Biochemist: This site offers an exposed strand, whose backbone needs hydrogen-bond partners, beside a helix that mixes oily and charged side chains. How can an 85-residue minibinder satisfy both? The target is a DUF695 domain-containing protein from Bacteroidota.

Target sequence: MSLFKRLFGKSGVTQPGEPVFPGENFSILKLNMSDGLALATVNKAYENYPNKSFYPFLVGIELEILDKNDSGHPVDTEAARLNQIQDEIETLLRQKHTVHSVARVTRNGTRDILIYIDTPKLIREELNTFFEAILKERQVNFSIQKDASWSAVAGFINL

Starting binder: MVSVLQRGGYVVVDIDEDDISLLSEYYSPRNRRPNTTKAGNLKVRVEYDVERNVIVITITNLDTGRTQEYEYDLKTRELRLVRER

Backbone model:
Amino acid sequence: MSLFKRLFGKSGVTQPGEPVFPGENFSILKLNMSDGLALATVNKAYENYPNKSFYPFLVGIELEILDKNDSGHPVDTEAARLNQIQDEIETLLRQKHTVHSVARVTRNGTRDILIYIDTPKLIREELNTFFEAILKERQVNFSIQKDASWSAVAGFINL
Amino acid sequence: MVSVLQRGGYVVVDIDEDDISLLSEYYSPRNRRPNTTKAGNLKVRVEYDVERNVIVITITNLDTGRTQEYEYDLKTRELRLVRER
């Protein structure tokens, strides 16, 4: 009994049903697209993340970029504001979801935020109230779709 | 299914289709720029027609090329399917 416990005791195995997050391995990808340069910030620790299928719902948020340079990318203060909006969205979602923030793409005029969550059941009134406040400032889009294979981000995390 | 909620000079355009669980366009007519979003196999364009005071919502199925056009009248608050191709 005690020999097996010493040899095979708790090995730090995460219990089923508890969220497991990978480490952080951020990369910046430069993509030359027909409408100009896109910059993607990607957590590549998700490349070999084994639990993708537990988080099959892709949340896409599309934010208008207001103060931008000649390339259509945000100036520093605008980038800081866009990052703050993302943090607020993620905090709001964490009230009811496990949130995996996988990638963010900045392209001419738009910042896309790509998040995977465990369930499609949203706190819709709180989201609507939040985005109605953002709309006083900028345009915003929100989508949720099933993507159990994480196909929408595969090109980012596998590079 | 397309629905529109008009609040405080803004609209929220909800599109709930089999290929996506939900697309919500949070659109302000004051910006006047068309807003184009892809979700799944759908391409959705939202645009304000200043002269007619309507929001035009164009939904294109990228697999088939089929297009539906809705108009939301900001004064009467009526949503109509006005064209299908």

Structural biologist: All the structures and binding verdicts here come from computation, not measurement. At the start, the binder's third strand pairs with the backbone of target Val140, Phe142 and Ile144. Binder Tyr10 and Tyr26 lie against the helix, and binder Asp14 forms a salt bridge with target Arg124. Each step edits the best design so far, the parent.

Biochemist: What comes of glutamate in place of Asp16?

Structural biologist: The predicted effect is strongly negative, so the parent stays. This second-strand aspartate has no stable target contact, yet with one more methylene the binder cannot be placed reliably. The contacts don't explain why.

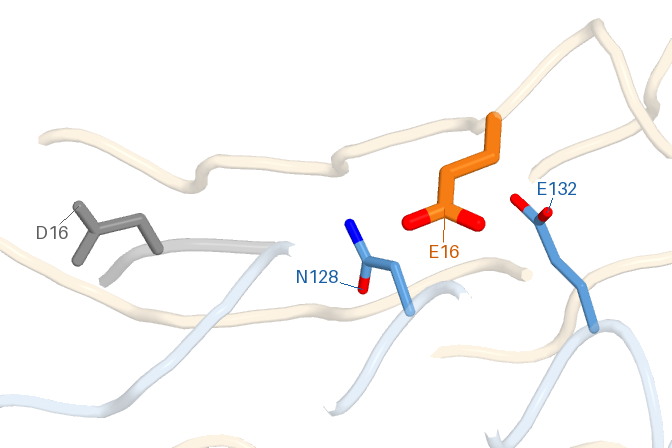
Glutamate (orange) in place of Asp16 (gray), overlaid on the parent's pose, with target Asn128 and Glu132 in blue. The close-ups each come from a single predicted structure, whose polar contacts are dashed; the text goes by what most predictions agree on, which may be fewer bonds.

Biochemist: And isoleucine in place of Val46?

Structural biologist: It is inferior by the score and is dropped. Val46, in the fifth strand, has no lasting target partner, and the variant's docking is uncertain. Extra bulk might disturb the binder's own fold.

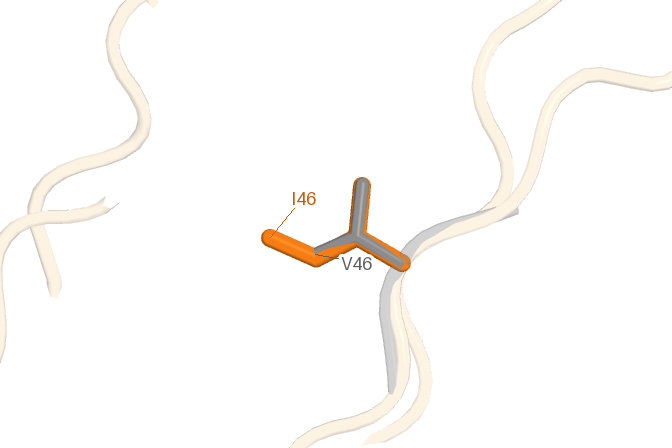
Isoleucine in place of Val46, overlaid on the parent's pose, with no target residue close enough to draw.

Biochemist: What about glutamate in place of both Gly8 and Ile20, with aspartate in place of Ser28?

Structural biologist: That design is more likely to bind, by the model, and becomes the parent. Where Ile20 rests against target Gln145, Glu20 reaches target Phe57 and Pro120 and pairs its charge with Lys146. In the loops, Glu8 grazes target Glu132, and position 28 loses its backbone hydrogen bond to target Gln139. Elsewhere, binder Arg33 gains a salt bridge with target Glu64, while binder Glu25 loses its hydrogen bond to target Asn141. No single edit can take the credit.

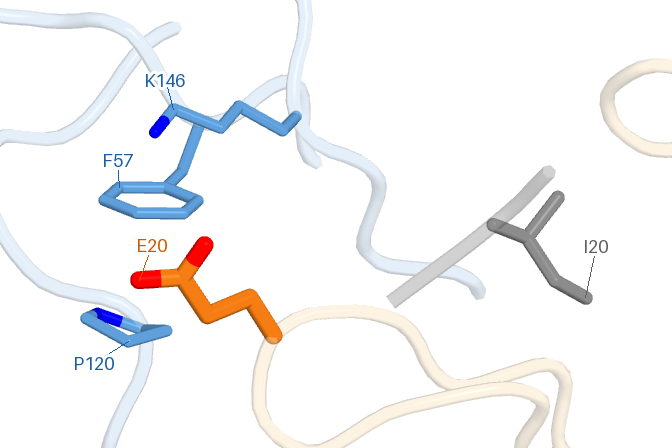
Glutamate in place of Ile20, with the old binder overlaid on the new pose, beside target Phe57, Pro120 and Lys146.

Biochemist: Suppose we have aspartate in place of Glu20, lysine in place of Glu25 and isoleucine in place of Ala39?

Structural biologist: Together they are predicted to be very harmful, and none is kept. No dependable complex emerges. Aspartate may fall short of target Lys146, lysine reverses a charge near target Asn141, and isoleucine may crowd target Ser143 and Gln145, but their effects cannot be separated.

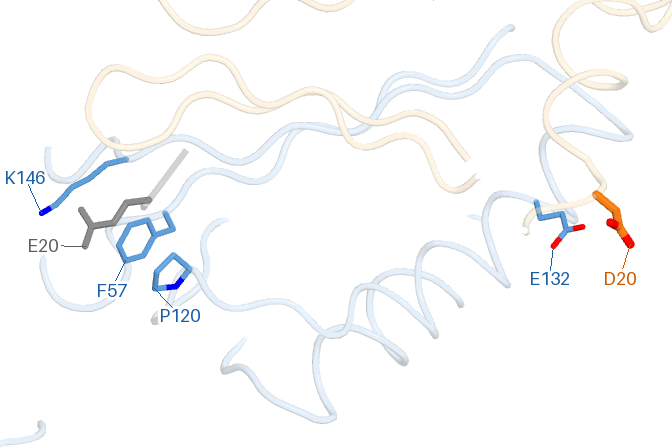
Aspartate in place of Glu20, overlaid on the parent's pose, with target Phe57, Pro120, Glu132 and Lys146.

Biochemist: How does methionine in place of Ser24 fare?

Structural biologist: The predicted effect is negative, so serine stays. Both residues lie against target Phe142 and bond to its backbone, so the longer side chain adds no partner. Meanwhile binder Glu20 slips off target Pro120, perhaps because the strand shifts to make room.

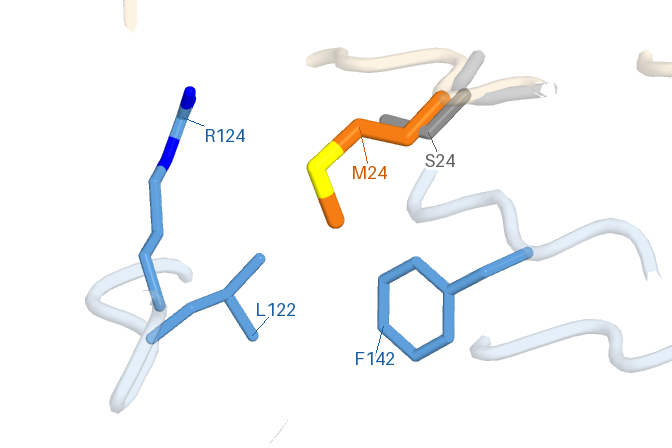
Methionine in place of Ser24, with target Leu122, Arg124 and Phe142.

Biochemist: And glycine in place of Glu20?

Structural biologist: It is superior by the score and is carried forward. The salt bridge to target Lys146 and the packing against Phe57 go, leaving only light contact with Pro120 and Ile144, but binder Ala39 settles against target Gln145. Glycine's flexibility may let the sheet seat better, outweighing a charge pair.

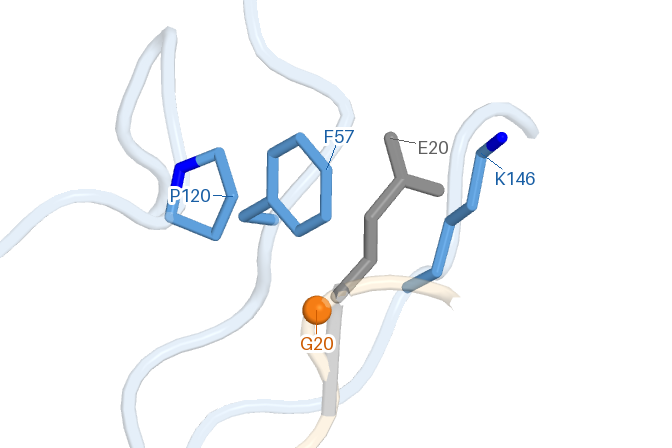
Glycine in place of Glu20, with target Phe57, Pro120 and Lys146.

Biochemist: What does proline in place of Glu25 do?

Structural biologist: The model finds this design far more likely to bind, making it the new parent. Either residue only brushes target Asn141. Next door, however, binder Tyr26 trades a backbone hydrogen bond to target Gln139 for backbone pairing with Val140, as seen in the starting design. Proline often disrupts strands, but here its ring may hold the backbone in a shape suited to pairing.

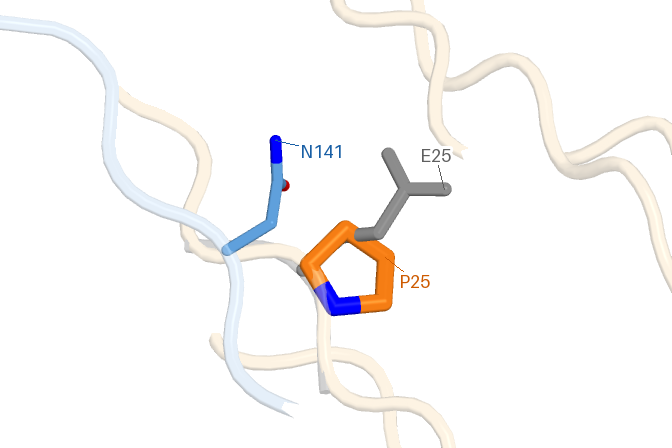
Proline in place of Glu25, beside target Asn141.

Biochemist: On that parent, what about glutamate in place of Gly20?

Structural biologist: It is far inferior by the score, and glycine remains. The light contacts with target Pro120 and Ile144 give way to an unreliable placement. Glu20 docks in an earlier parent, so its cost seems to depend on context, possibly a strand stiffened by Pro25.

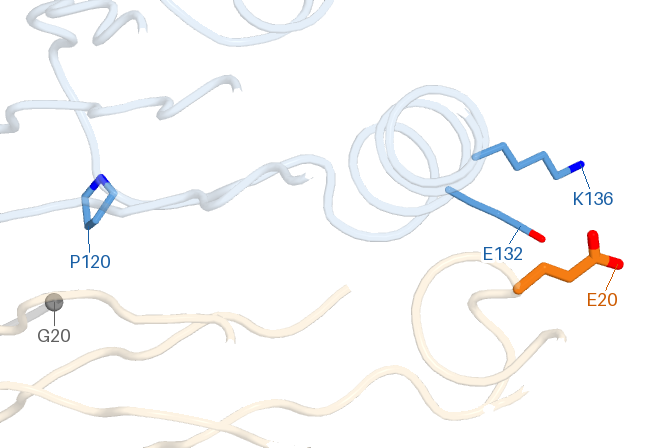
Glutamate in place of Gly20, overlaid on the parent's pose, with target Pro120, Glu132 and Lys136.

Biochemist: Take glutamate in place of Asp19, isoleucine in place of Ser21 and leucine in place of Tyr27.

Structural biologist: This step has a strongly negative predicted effect and is discarded. In the parent, Ser21 sits against target Gln145, Asp19 skims target Phe57 and Lys146, and Tyr27 skims target Leu135. The variant has no trustworthy arrangement. Crowding at position 21 is one possibility, but that edit isn't isolated.

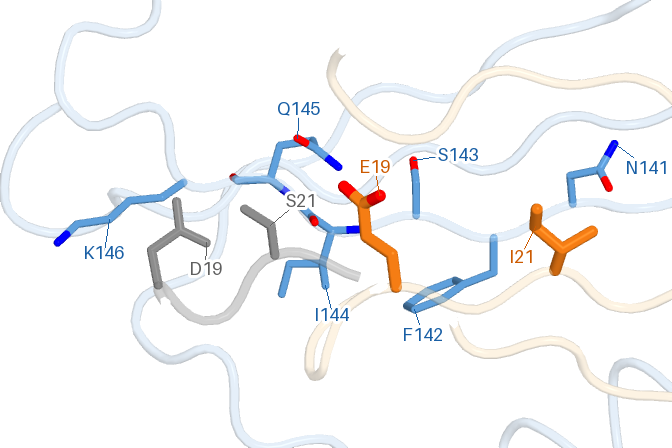
Isoleucine in place of Ser21 and glutamate in place of Asp19, overlaid on the parent's pose, along target Asn141 to Lys146.

Biochemist: And lysine in place of Leu5, phenylalanine in place of Tyr10 and methionine in place of Tyr27?

Structural biologist: Binding becomes much less likely, by the model, so the parent stands. The docking is unresolved. Phenylalanine removes the hydroxyl from a ring lying against target Glu132 and Leu135, and lysine puts a charge where Leu5 grazes target Asn128. Either, or the methionine, could be responsible.

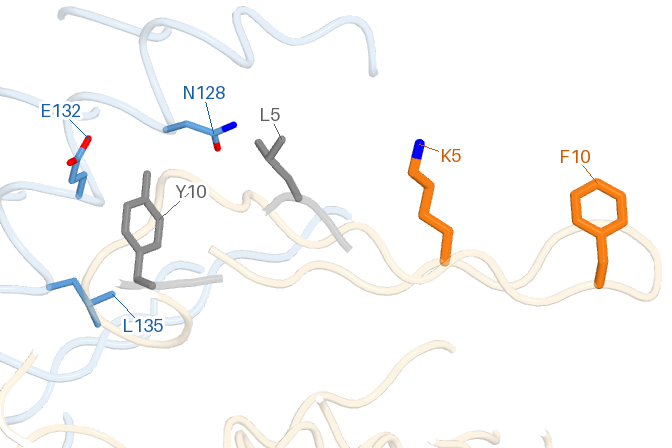
Phenylalanine in place of Tyr10 and lysine in place of Leu5, overlaid on the parent's pose, with target Asn128, Glu132 and Leu135.

Biochemist: What of isoleucine in place of Thr67?

Structural biologist: It is predicted to be harmless, but brings no clear gain and isn't kept. Neither residue makes steady contact with the target from this seventh-strand position.

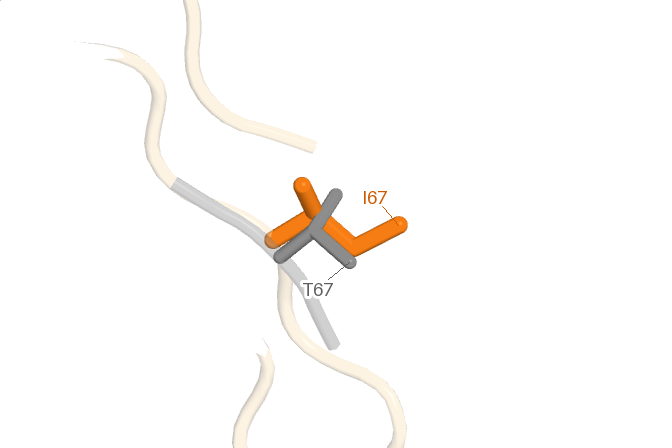
Isoleucine in place of Thr67, with no target residue near enough to show.

Biochemist: Leucine in place of Pro34?

Structural biologist: By the score it is much inferior, and proline stays. This loop residue's backbone hydrogen-bonds to target Gln139, whereas the leucine variant finds no convincing fit. Proline's rigidity may organize the loop, which also carries binder Arg33.

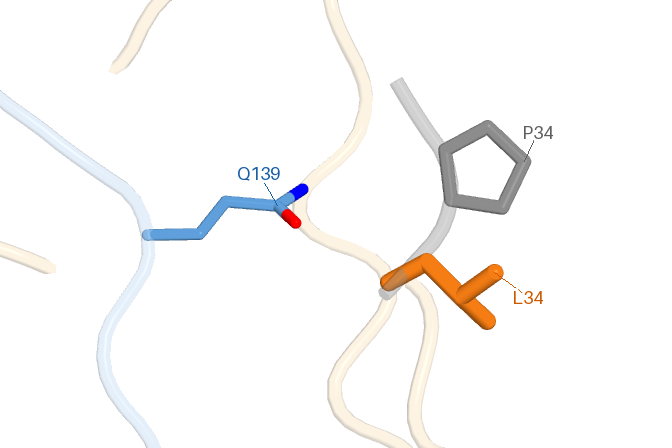
Leucine in place of Pro34, overlaid on the parent's pose, beside target Gln139.

Biochemist: How about aspartate in place of Tyr10?

Structural biologist: That edit is predicted to be very harmful and is dropped. The second-strand tyrosine covers target Glu132 and Leu135, and with aspartate the binder's position is uncertain. A short acid probably leaves the leucine uncovered while repelling the glutamate.

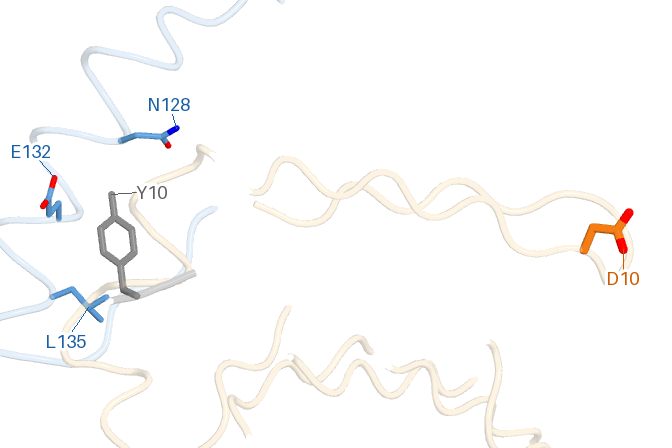
Aspartate in place of Tyr10, overlaid on the parent's pose, with target Asn128, Glu132 and Leu135.

Biochemist: And tyrosine in place of Pro25?

Structural biologist: The predicted effect is sharply negative, so proline is retained. Tyrosine makes fuller contact with target Asn141, while binder Leu23 and Ser24 gain contacts with target Ser143 and Arg124, respectively. But binder Leu22 comes away from target Phe142, and binder Tyr26 loses both packing and backbone pairing with target Val140. Those anchors seem to matter more than the gains.

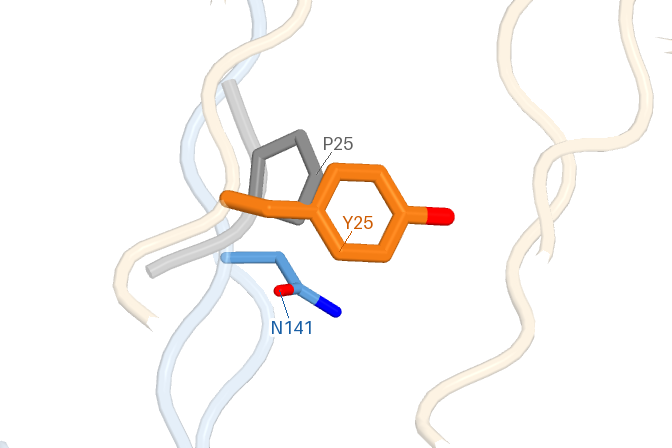
Tyrosine in place of Pro25, beside target Asn141.

Biochemist: What happens with methionine in place of Leu22?

Structural biologist: The model makes binding far less likely, and the parent is unchanged. Leu22 nestles against target Phe142 and pairs with the backbone of Ile144, while the methionine variant cannot be docked with confidence. Both are hydrophobic, so leucine's branched shape probably matters.

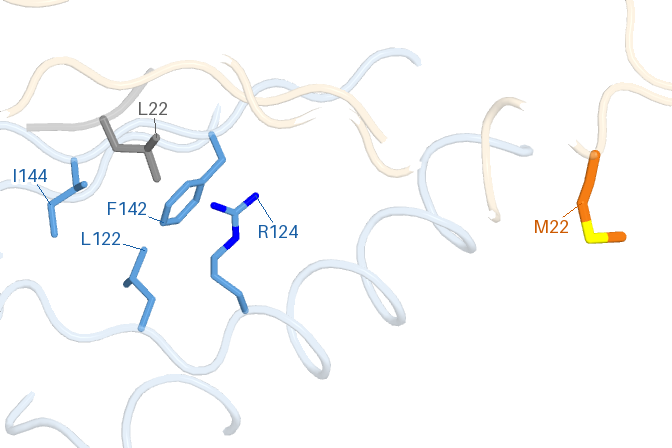
Methionine in place of Leu22, overlaid on the parent's pose, with target Leu122, Arg124, Phe142 and Ile144.

Biochemist: And valine in place of Leu23, serine in place of Asn31 and asparagine in place of Lys75?

Structural biologist: The combination is predicted to be helpful, and all three are kept. Val23 brushes target Phe142 and Ser143, as leucine does, and also Gln145. Loop positions 31 and 75 have no steady target partner before or after. Binder Ser24 gains a hydrogen bond to target Arg124, while binder Ala39 loses its packing against Gln145. Valine's preference for strands may contribute, though this step doesn't isolate it.

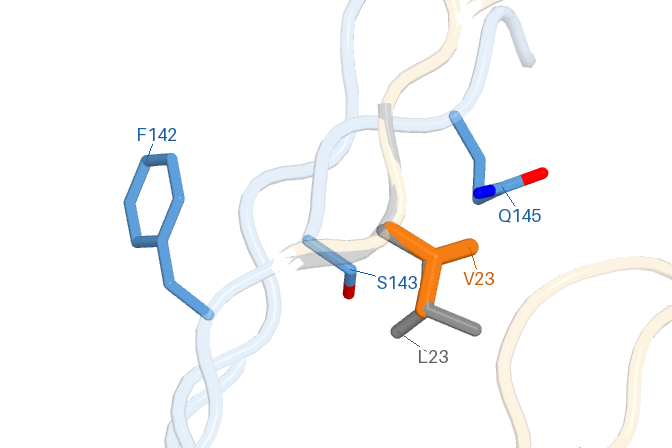
Valine in place of Leu23, with target Phe142, Ser143 and Gln145.

Biochemist: Which design comes out best overall?

Structural biologist: That one, which is far superior to the start by the score and has a confidently predicted interface. It carries Glu8, Gly20, Val23, Pro25, Asp28, Ser31 and Asn75.

Final binder: MVSVLQREGYVVVDIDEDDGSLVSPYYDPRSRRPNTTKAGNLKVRVEYDVERNVIVITITNLDTGRTQEYEYDLNTRELRLVRER

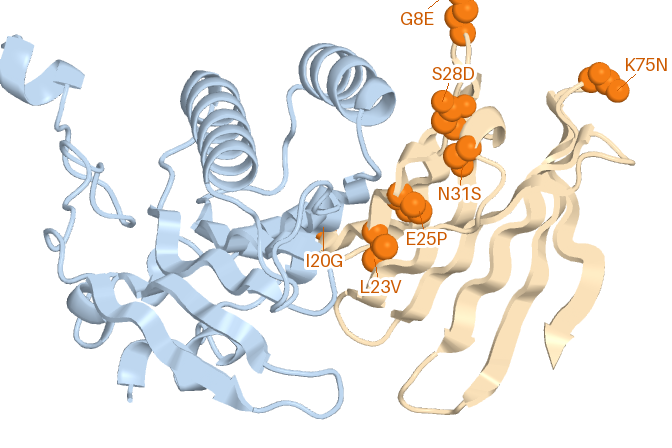
The whole final complex, with the target pale blue, the binder pale orange and side chains that differ from the start as orange spheres.

Biochemist: So what does this target want from a binder?

Structural biologist: The predictions favor a strand that extends the target's sheet, with binder Leu22, Ser24 and Tyr26 pairing with target Ile144, Phe142 and Val140, respectively. On the binder, they favor branched leucine at 22, a small polar residue at 24, and tyrosines at 10 and 26 that cover target Leu135 and hydrogen-bond to Asn128, though Tyr26 itself is never varied. Around this core, binder Asp14 and Arg33 form salt bridges with target Arg124 and Glu64.

Backbone shape appears to count too, with glycine preferred at binder position 20 and proline at 25 and 34. The predictions argue against an acid at 10, methionine at 22 or 24, and trading strand pairing for extra side-chain contact. Even conservative edits at positions without steady target contacts, such as 16 and 46, can make predicted binding less likely.